# Substitutions in a minibinder against a Eubacteriales acyl-CoA thioesterase

The target is an acyl-CoA thioesterase from Eubacteriales.

Target sequence: MTPEQIREYFANDRYAALTGIEILEVRDEYAKTRIVVEDKHLNGNNVVMGGCIYTLADFTFALAANCGPSESITLNSSIVFNGPAKGKYLYAETEVIKNGRTICNFLVRVTDENERLIATATMVGYRTS

Starting binder: GVEELREFVDALAEALEQLADQRQVVVERARREGDENYSPETQRALEAPEQSQQSVLAMKQEAERELAEAERNQ

A model of the two together, with the target as the first chain:
């Protein structure tokens, strides 16, 4: 899919829309997104819920992995949290490790507005086309 | 089918290879950037694949058992 097609296709992702994920950049093997942190993102201790952070990372991976000639779904992932998300913004940005024919692998870095590391995810995708 | 199982096993083997290569990619990036003591970013990127490596290996072992059973039933 082209970047324009990716933006249109993923505009229909209802959970990403409910979460408020904004696509800042998308191109082959790369994506960057943002959330403006709101009350709905917070857990009972008033920090961003880990599930929200994972949703942001997974969506951002999906943009990068599906922008280009092949489509992928998440086969396996893991996420390491570095510290609580207490800021105004969360950013997610992909780094391609390898974009193979059957399997792809990306790192996703999640940071706040001060470039403070919040989480790092390993995202392994399986090609569906 | 048996062919689909073989393809899945091969895909899991590729995934393990890519996860193993991730450490080298991260180490080389750290070296280029002069990150000799490994910043938190580098440490997290080295740690991030560990659970995936274990999980994908377990998936591959299970898929191999299923493939072997399917081949006996051909």

All structures and binding effects here are model predictions, and experiments could show otherwise.

## Helix 1 along the target's strands

The first step is A11F, at a helix 1 alanine that rests against the target's I103 and Y126. Put simply, A11F is predicted to make the binder stick far less tightly. The model finds no reliable placement for it, probably because a phenyl ring cannot fit where a methyl group does.

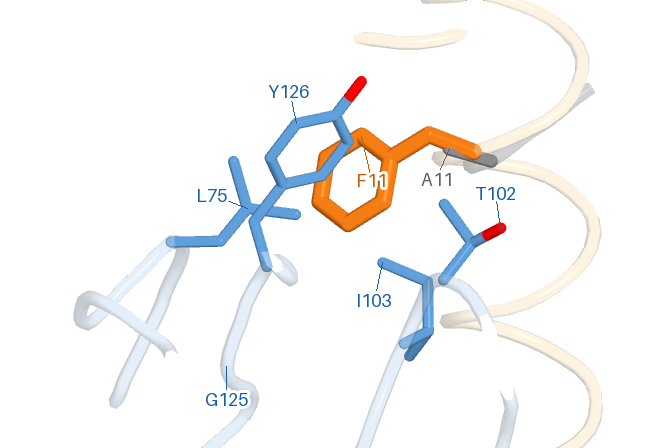
A11F laid onto the earlier pose near I103 and Y126, with the old side chain gray, the new one orange and target residues blue. The close-ups each come from a single predicted structure, whose polar contacts are dashed; some don't hold up in repeat predictions, and the text doesn't count them.

Next comes Q22M. This helix 1 glutamine lies against the target's I97 and L107 and hydrogen bonds to N105 and T122. The predicted verdict on the variant is detrimental. Methionine reaches the same residues but loses the hydrogen bonds, which suggests that this partly polar site suits an amide.

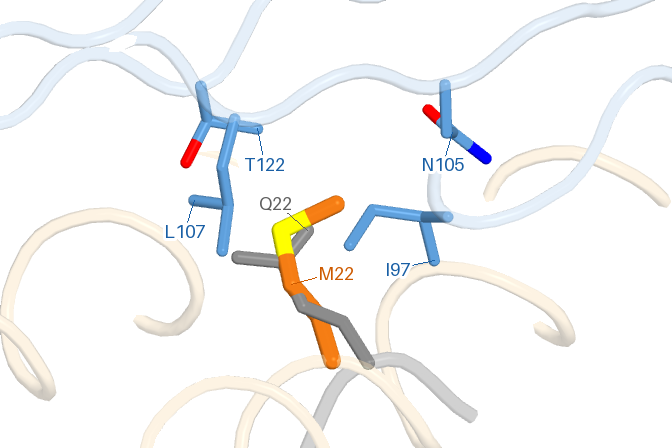
Q22M with the target's I97, N105, L107 and T122.

F8S and A11Y come together, replacing a phenylalanine that grazes the target's L75 and Y126 and the alanine beside I103. With both in place, the target is predicted to be engaged far worse than by the best design so far, still the starting one. No dependable complex emerges. Another ring at position 11 may be enough to explain this, so the effect of F8S is unknown.

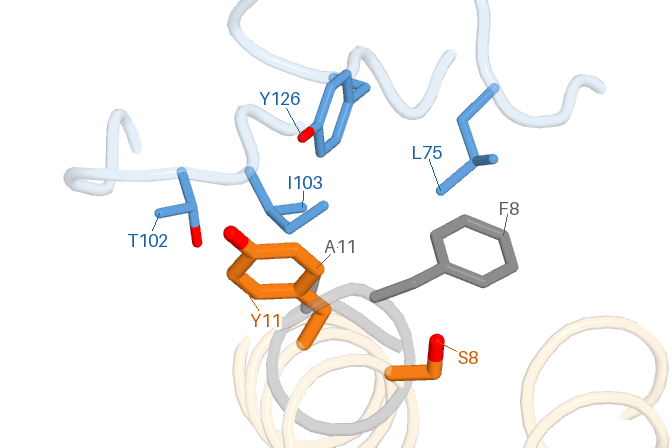
F8S and A11Y near the target's L75, I103 and Y126.

The following step pairs A11V, at the same alanine, with M59F, where a helix 2 methionine brushes the target's L75. After these substitutions, the binder is predicted to bind far more loosely, and its position is uncertain. Even valine may crowd position 11, though M59F could also be responsible.

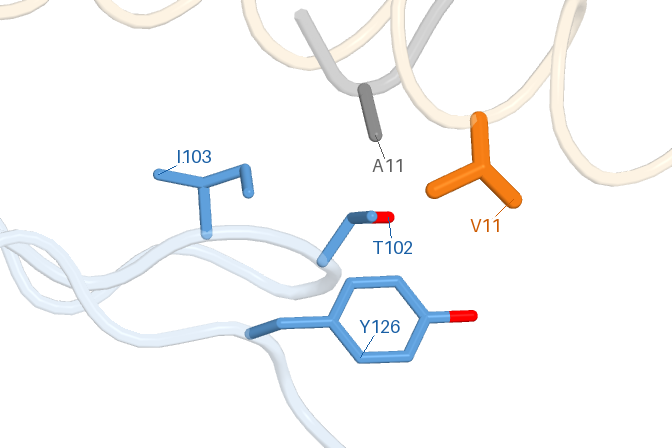
A11V beside the target's T102, I103 and Y126.

## Helix 2 and the target's strand from N76 to F81

P49V and S52V both alter helix 2. The proline lightly touches the target's S78 and T122, and the serine hydrogen bonds to N76 and S78. Provided both are present, the binder's hold is expected to loosen greatly. The model cannot settle on a complex. Removing the hydroxyl from a polar patch is a plausible cause, but neither substitution is tested alone.

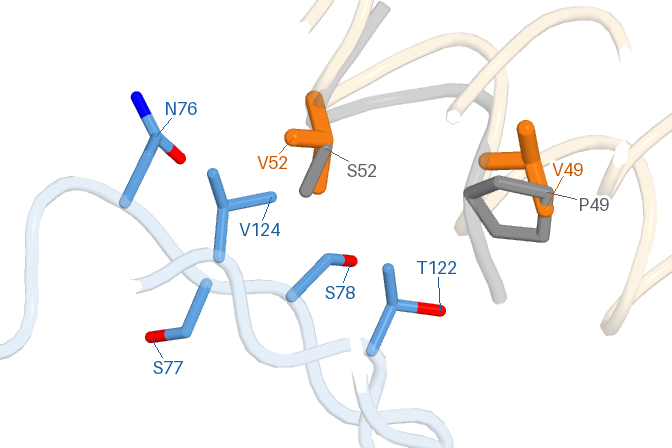
P49V and S52V near the target's N76, S78 and T122.

A45F replaces an alanine that just reaches the target's L107 and T120, while V56L replaces a valine resting on N76. When the pair is modeled, the complex is destabilized. F45 sits against L107 and T120, and L56 extends to L75, but the binder's R44 loses its hydrogen bond to the target's N82 and its contact with L117. The added bulk may nudge helix 2 out of position.

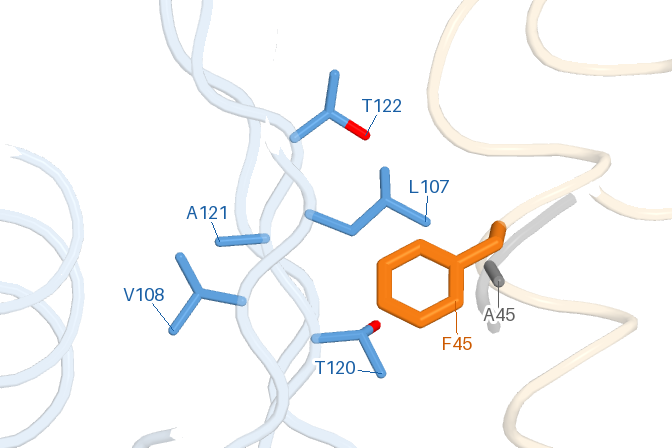
A45F near the target's L107, T120 and T122.

P40I and E41A act near the start of helix 2, where the proline skims the target's N82 and L117 and the glutamate forms a salt bridge with R109. Put simply, the pair is predicted to make the binder stick much less tightly. No trustworthy binding mode remains. Alanine cannot keep the salt bridge and isoleucine offers N82 no polar partner, so either could matter.

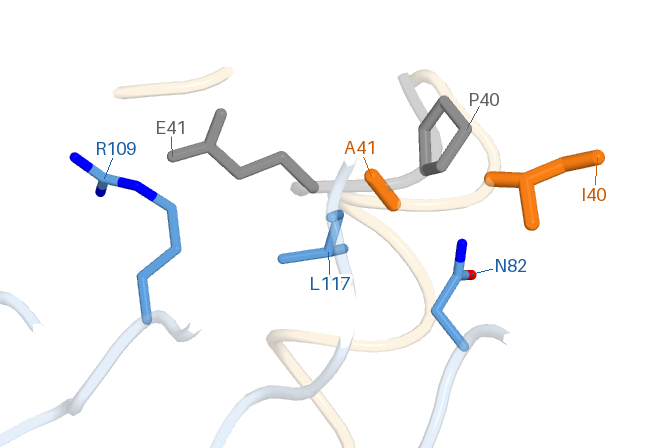
P40I and E41A laid onto the earlier pose by the target's N82, R109 and L117.

## Contacts across both helices

E14L changes a helix 1 glutamate lying against the target's I103, and S52N changes the serine bonded to N76 and S78. The predicted verdict is strongly detrimental, with no reliable docking. Asparagine is polar but may be too large for the serine's place, although E14L could equally be at fault.

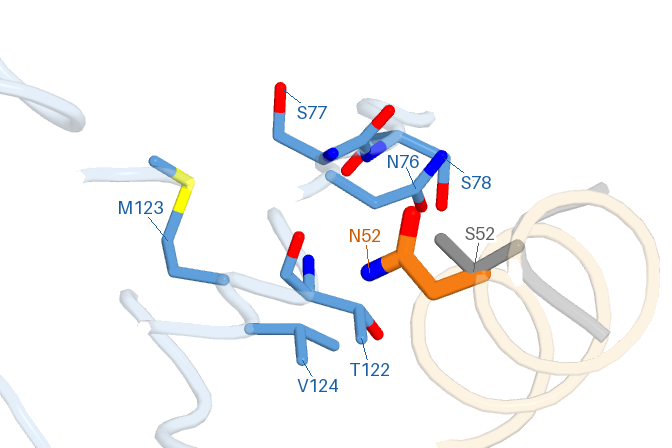
S52N laid onto the earlier pose near the target's N76, S78 and T122.

A15K is made alone, at another helix 1 alanine touching the target's I103. With A15K in place, the modeled engagement is far worse than for the best design so far. The binder has no clear placement, likely because a long, charged side chain is forced against a closely fitting, largely nonpolar surface.

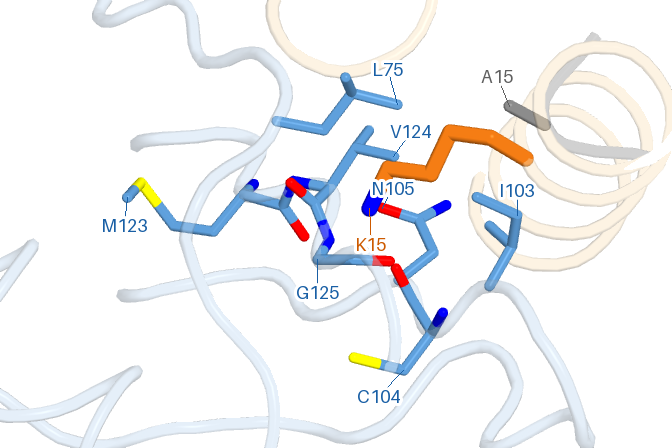
A15K laid onto the earlier pose among the target's I103, N105 and V124.

A45V and A48V enlarge the helix 2 alanine near the target's L107 and T120 and the one whose backbone hydrogen bonds to S78. After both, the binder is predicted to bind more loosely. V45 meets T120, and V48 fits against S78, V80 and T120 through T122. However, the binder loses the salt bridge from E41 to R109 and the hydrogen bond from R44 to N82, which may outweigh the added packing.

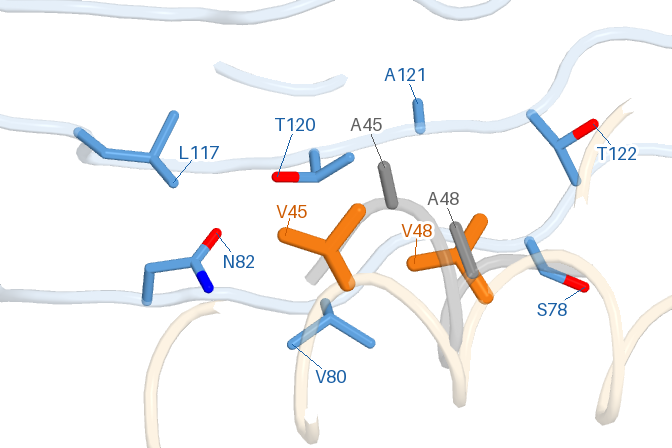
A45V and A48V near the target's S78, V80, T120 and T122.

P40E and P49A replace the prolines in light contact with the target's N82 and L117, and with S78 and T122, respectively. Provided both are present, the hold is predicted to tighten, and this becomes the best design so far. E40 hydrogen bonds to N82 and the backbone of A49 to T122. The binder's S52 gains a backbone hydrogen bond to S78 as A48 loses its own. The new polar contacts may help, as may a more regular helix without proline 49, but the credit cannot be divided.

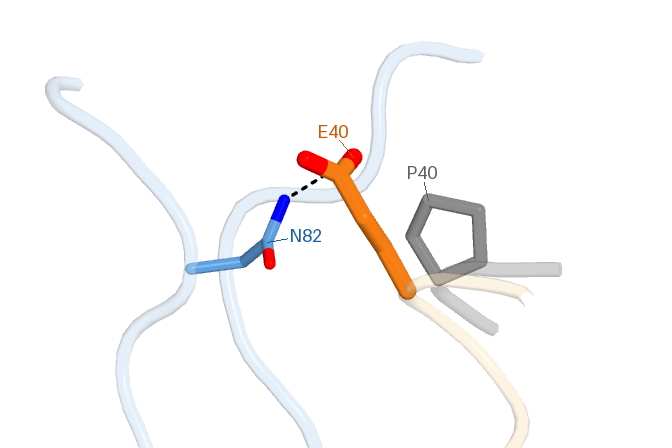
P40E beside the target's N82.

## Helix 1 around the target's I97, K98 and I103

Building on that design, D21L replaces a helix 1 aspartate with no lasting target contact. When D21L is modeled, the complex is stabilized, and the substitution is carried forward. Leucine settles against the target's I97 and K98, probably extending the nonpolar interface over the isoleucine and the lysine's hydrocarbon stem.

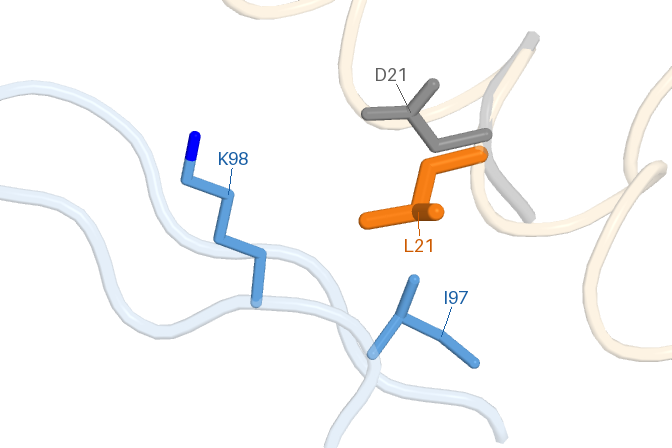
D21L with the target's I97 and K98.

Q18L is paired with A48H. The glutamine lies against the target's K98 and I103 through N105, hydrogen bonding to the backbone of I103 and N105. The alanine grazes S78, V80, T120 and T122. Put simply, the pair is expected to make the binder stick far less tightly. Its placement becomes unreliable. Leucine's side chain cannot bond to the target's backbone and histidine may crowd helix 2, so both are suspects.

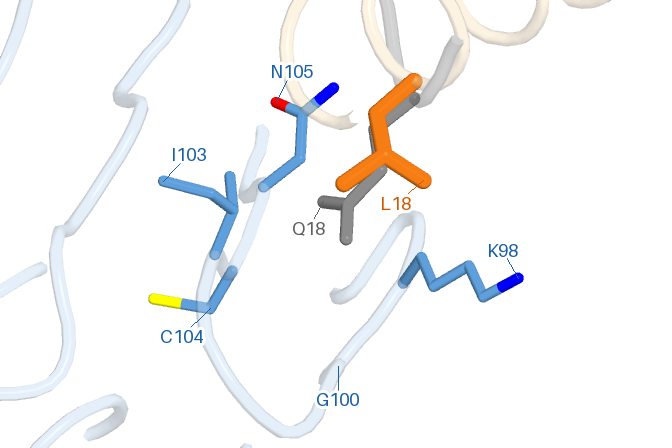
Q18L near the target's K98, I103 and N105.

E28N changes a helix 1 glutamate that makes no steady contact with the target. The predicted verdict is inconsequential, and it is not kept. Asparagine also stays clear of the target, which likely explains the lack of effect.

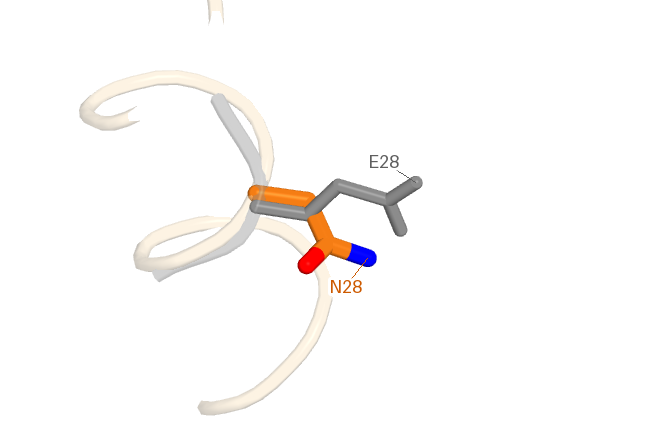
E28N, with no target residue close enough to be drawn.

A11E returns to the alanine against the target's I103 and Y126. With A11E in place, predicted engagement is far worse than for the best design so far, and the model again cannot place the binder with confidence. Aromatic, branched and charged replacements all accompany large losses here, pointing to size as the shared problem.

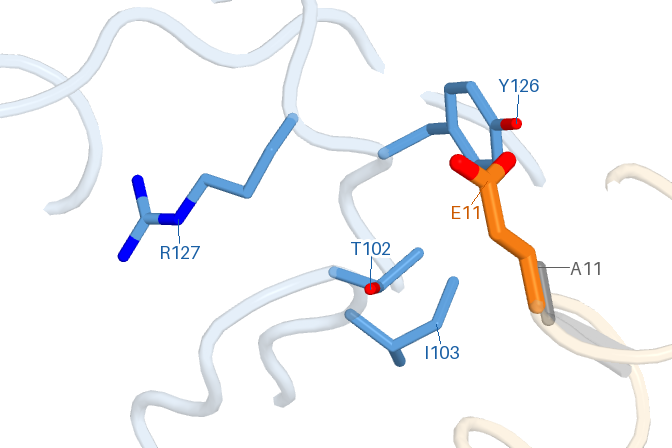
A11E laid onto the earlier pose near the target's I103, Y126 and R127.

## Around the target's I97, L107 and T122

L21F and A45Y put rings in place of the leucine against the target's I97 and K98 and the alanine now resting on L107. After both, the binder is expected to bind far more loosely. F21 keeps I97 but loses K98. Y45 reaches L107 and T120, while the binder's R44 shifts from L117 to T120 and A49 loses its backbone bond to T122. Bulk at position 45 may again displace helix 2, though each enlargement there comes with another substitution.

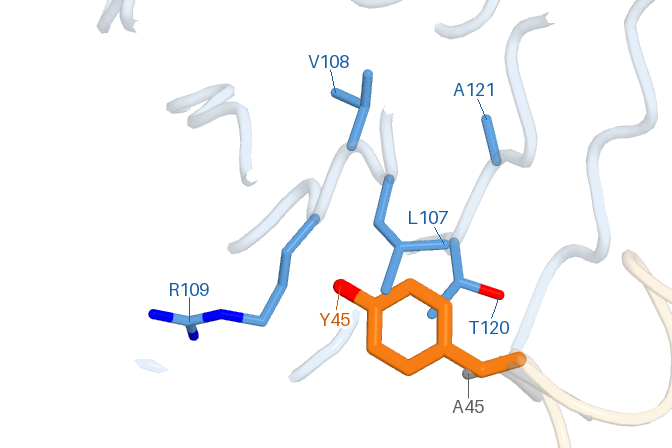
A45Y near the target's L107, R109 and T120.

R23Y replaces a helix 1 arginine with no steady target contact, and A48S replaces the alanine skimming the target's S78, V80, T120 and T122. Provided both are present, the hold is predicted to tighten, and both are kept. S48 hydrogen bonds to T122, Y23 makes no lasting contact, and the binder's Q18 gives up a backbone hydrogen bond to N105. A small hydroxyl plausibly suits this snug, polar spot, but an indirect contribution from Y23 cannot be excluded.

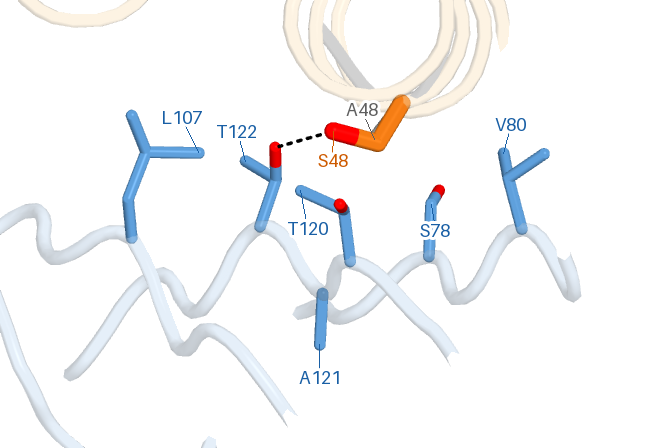
A48S near the target's S78, V80, T120 and T122.

## What the target wants from a binder

The best design overall carries D21L, R23Y, P40E, A48S and P49A. It is predicted to bind far better than the start, with a confidently modeled interface.

Final binder: GVEELREFVDALAEALEQLALQYQVVVERARREGDENYSEETQRALESAEQSQQSVLAMKQEAERELAEAERNQ

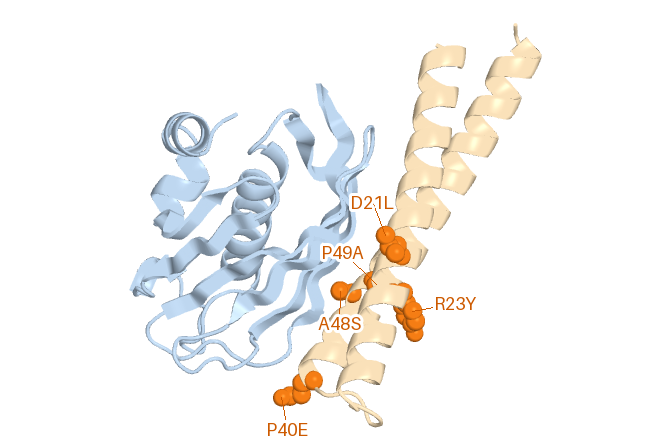
The final complex, with the target pale blue, the binder pale orange and side chains that differ from the start as orange spheres.

On helix 1, the predictions favor alanine at positions 11 and 15 against the target's I103, and leucine at 21 over I97 and K98. They favor glutamine at 22, bonding to N105 and T122, and probably at 18, bonding to the backbone of I103 and N105.

On helix 2, the favored arrangement has the binder's E40 and R44 bonding to the target's N82, and E41 paired with R109. Small residues follow: A45 against L107, S48 and the backbone of A49 bonding to T122, and S52 bonding to N76 and S78. These preferences rest on paired substitutions and are less certain individually.

The predictions argue against enlarging positions 11, 15 or 45, putting valine or histidine at 48, and trading hydrogen-bonding side chains for nonpolar ones. They favor added hydrophobic surface where the neighboring polar contacts survive, as with leucine at 21.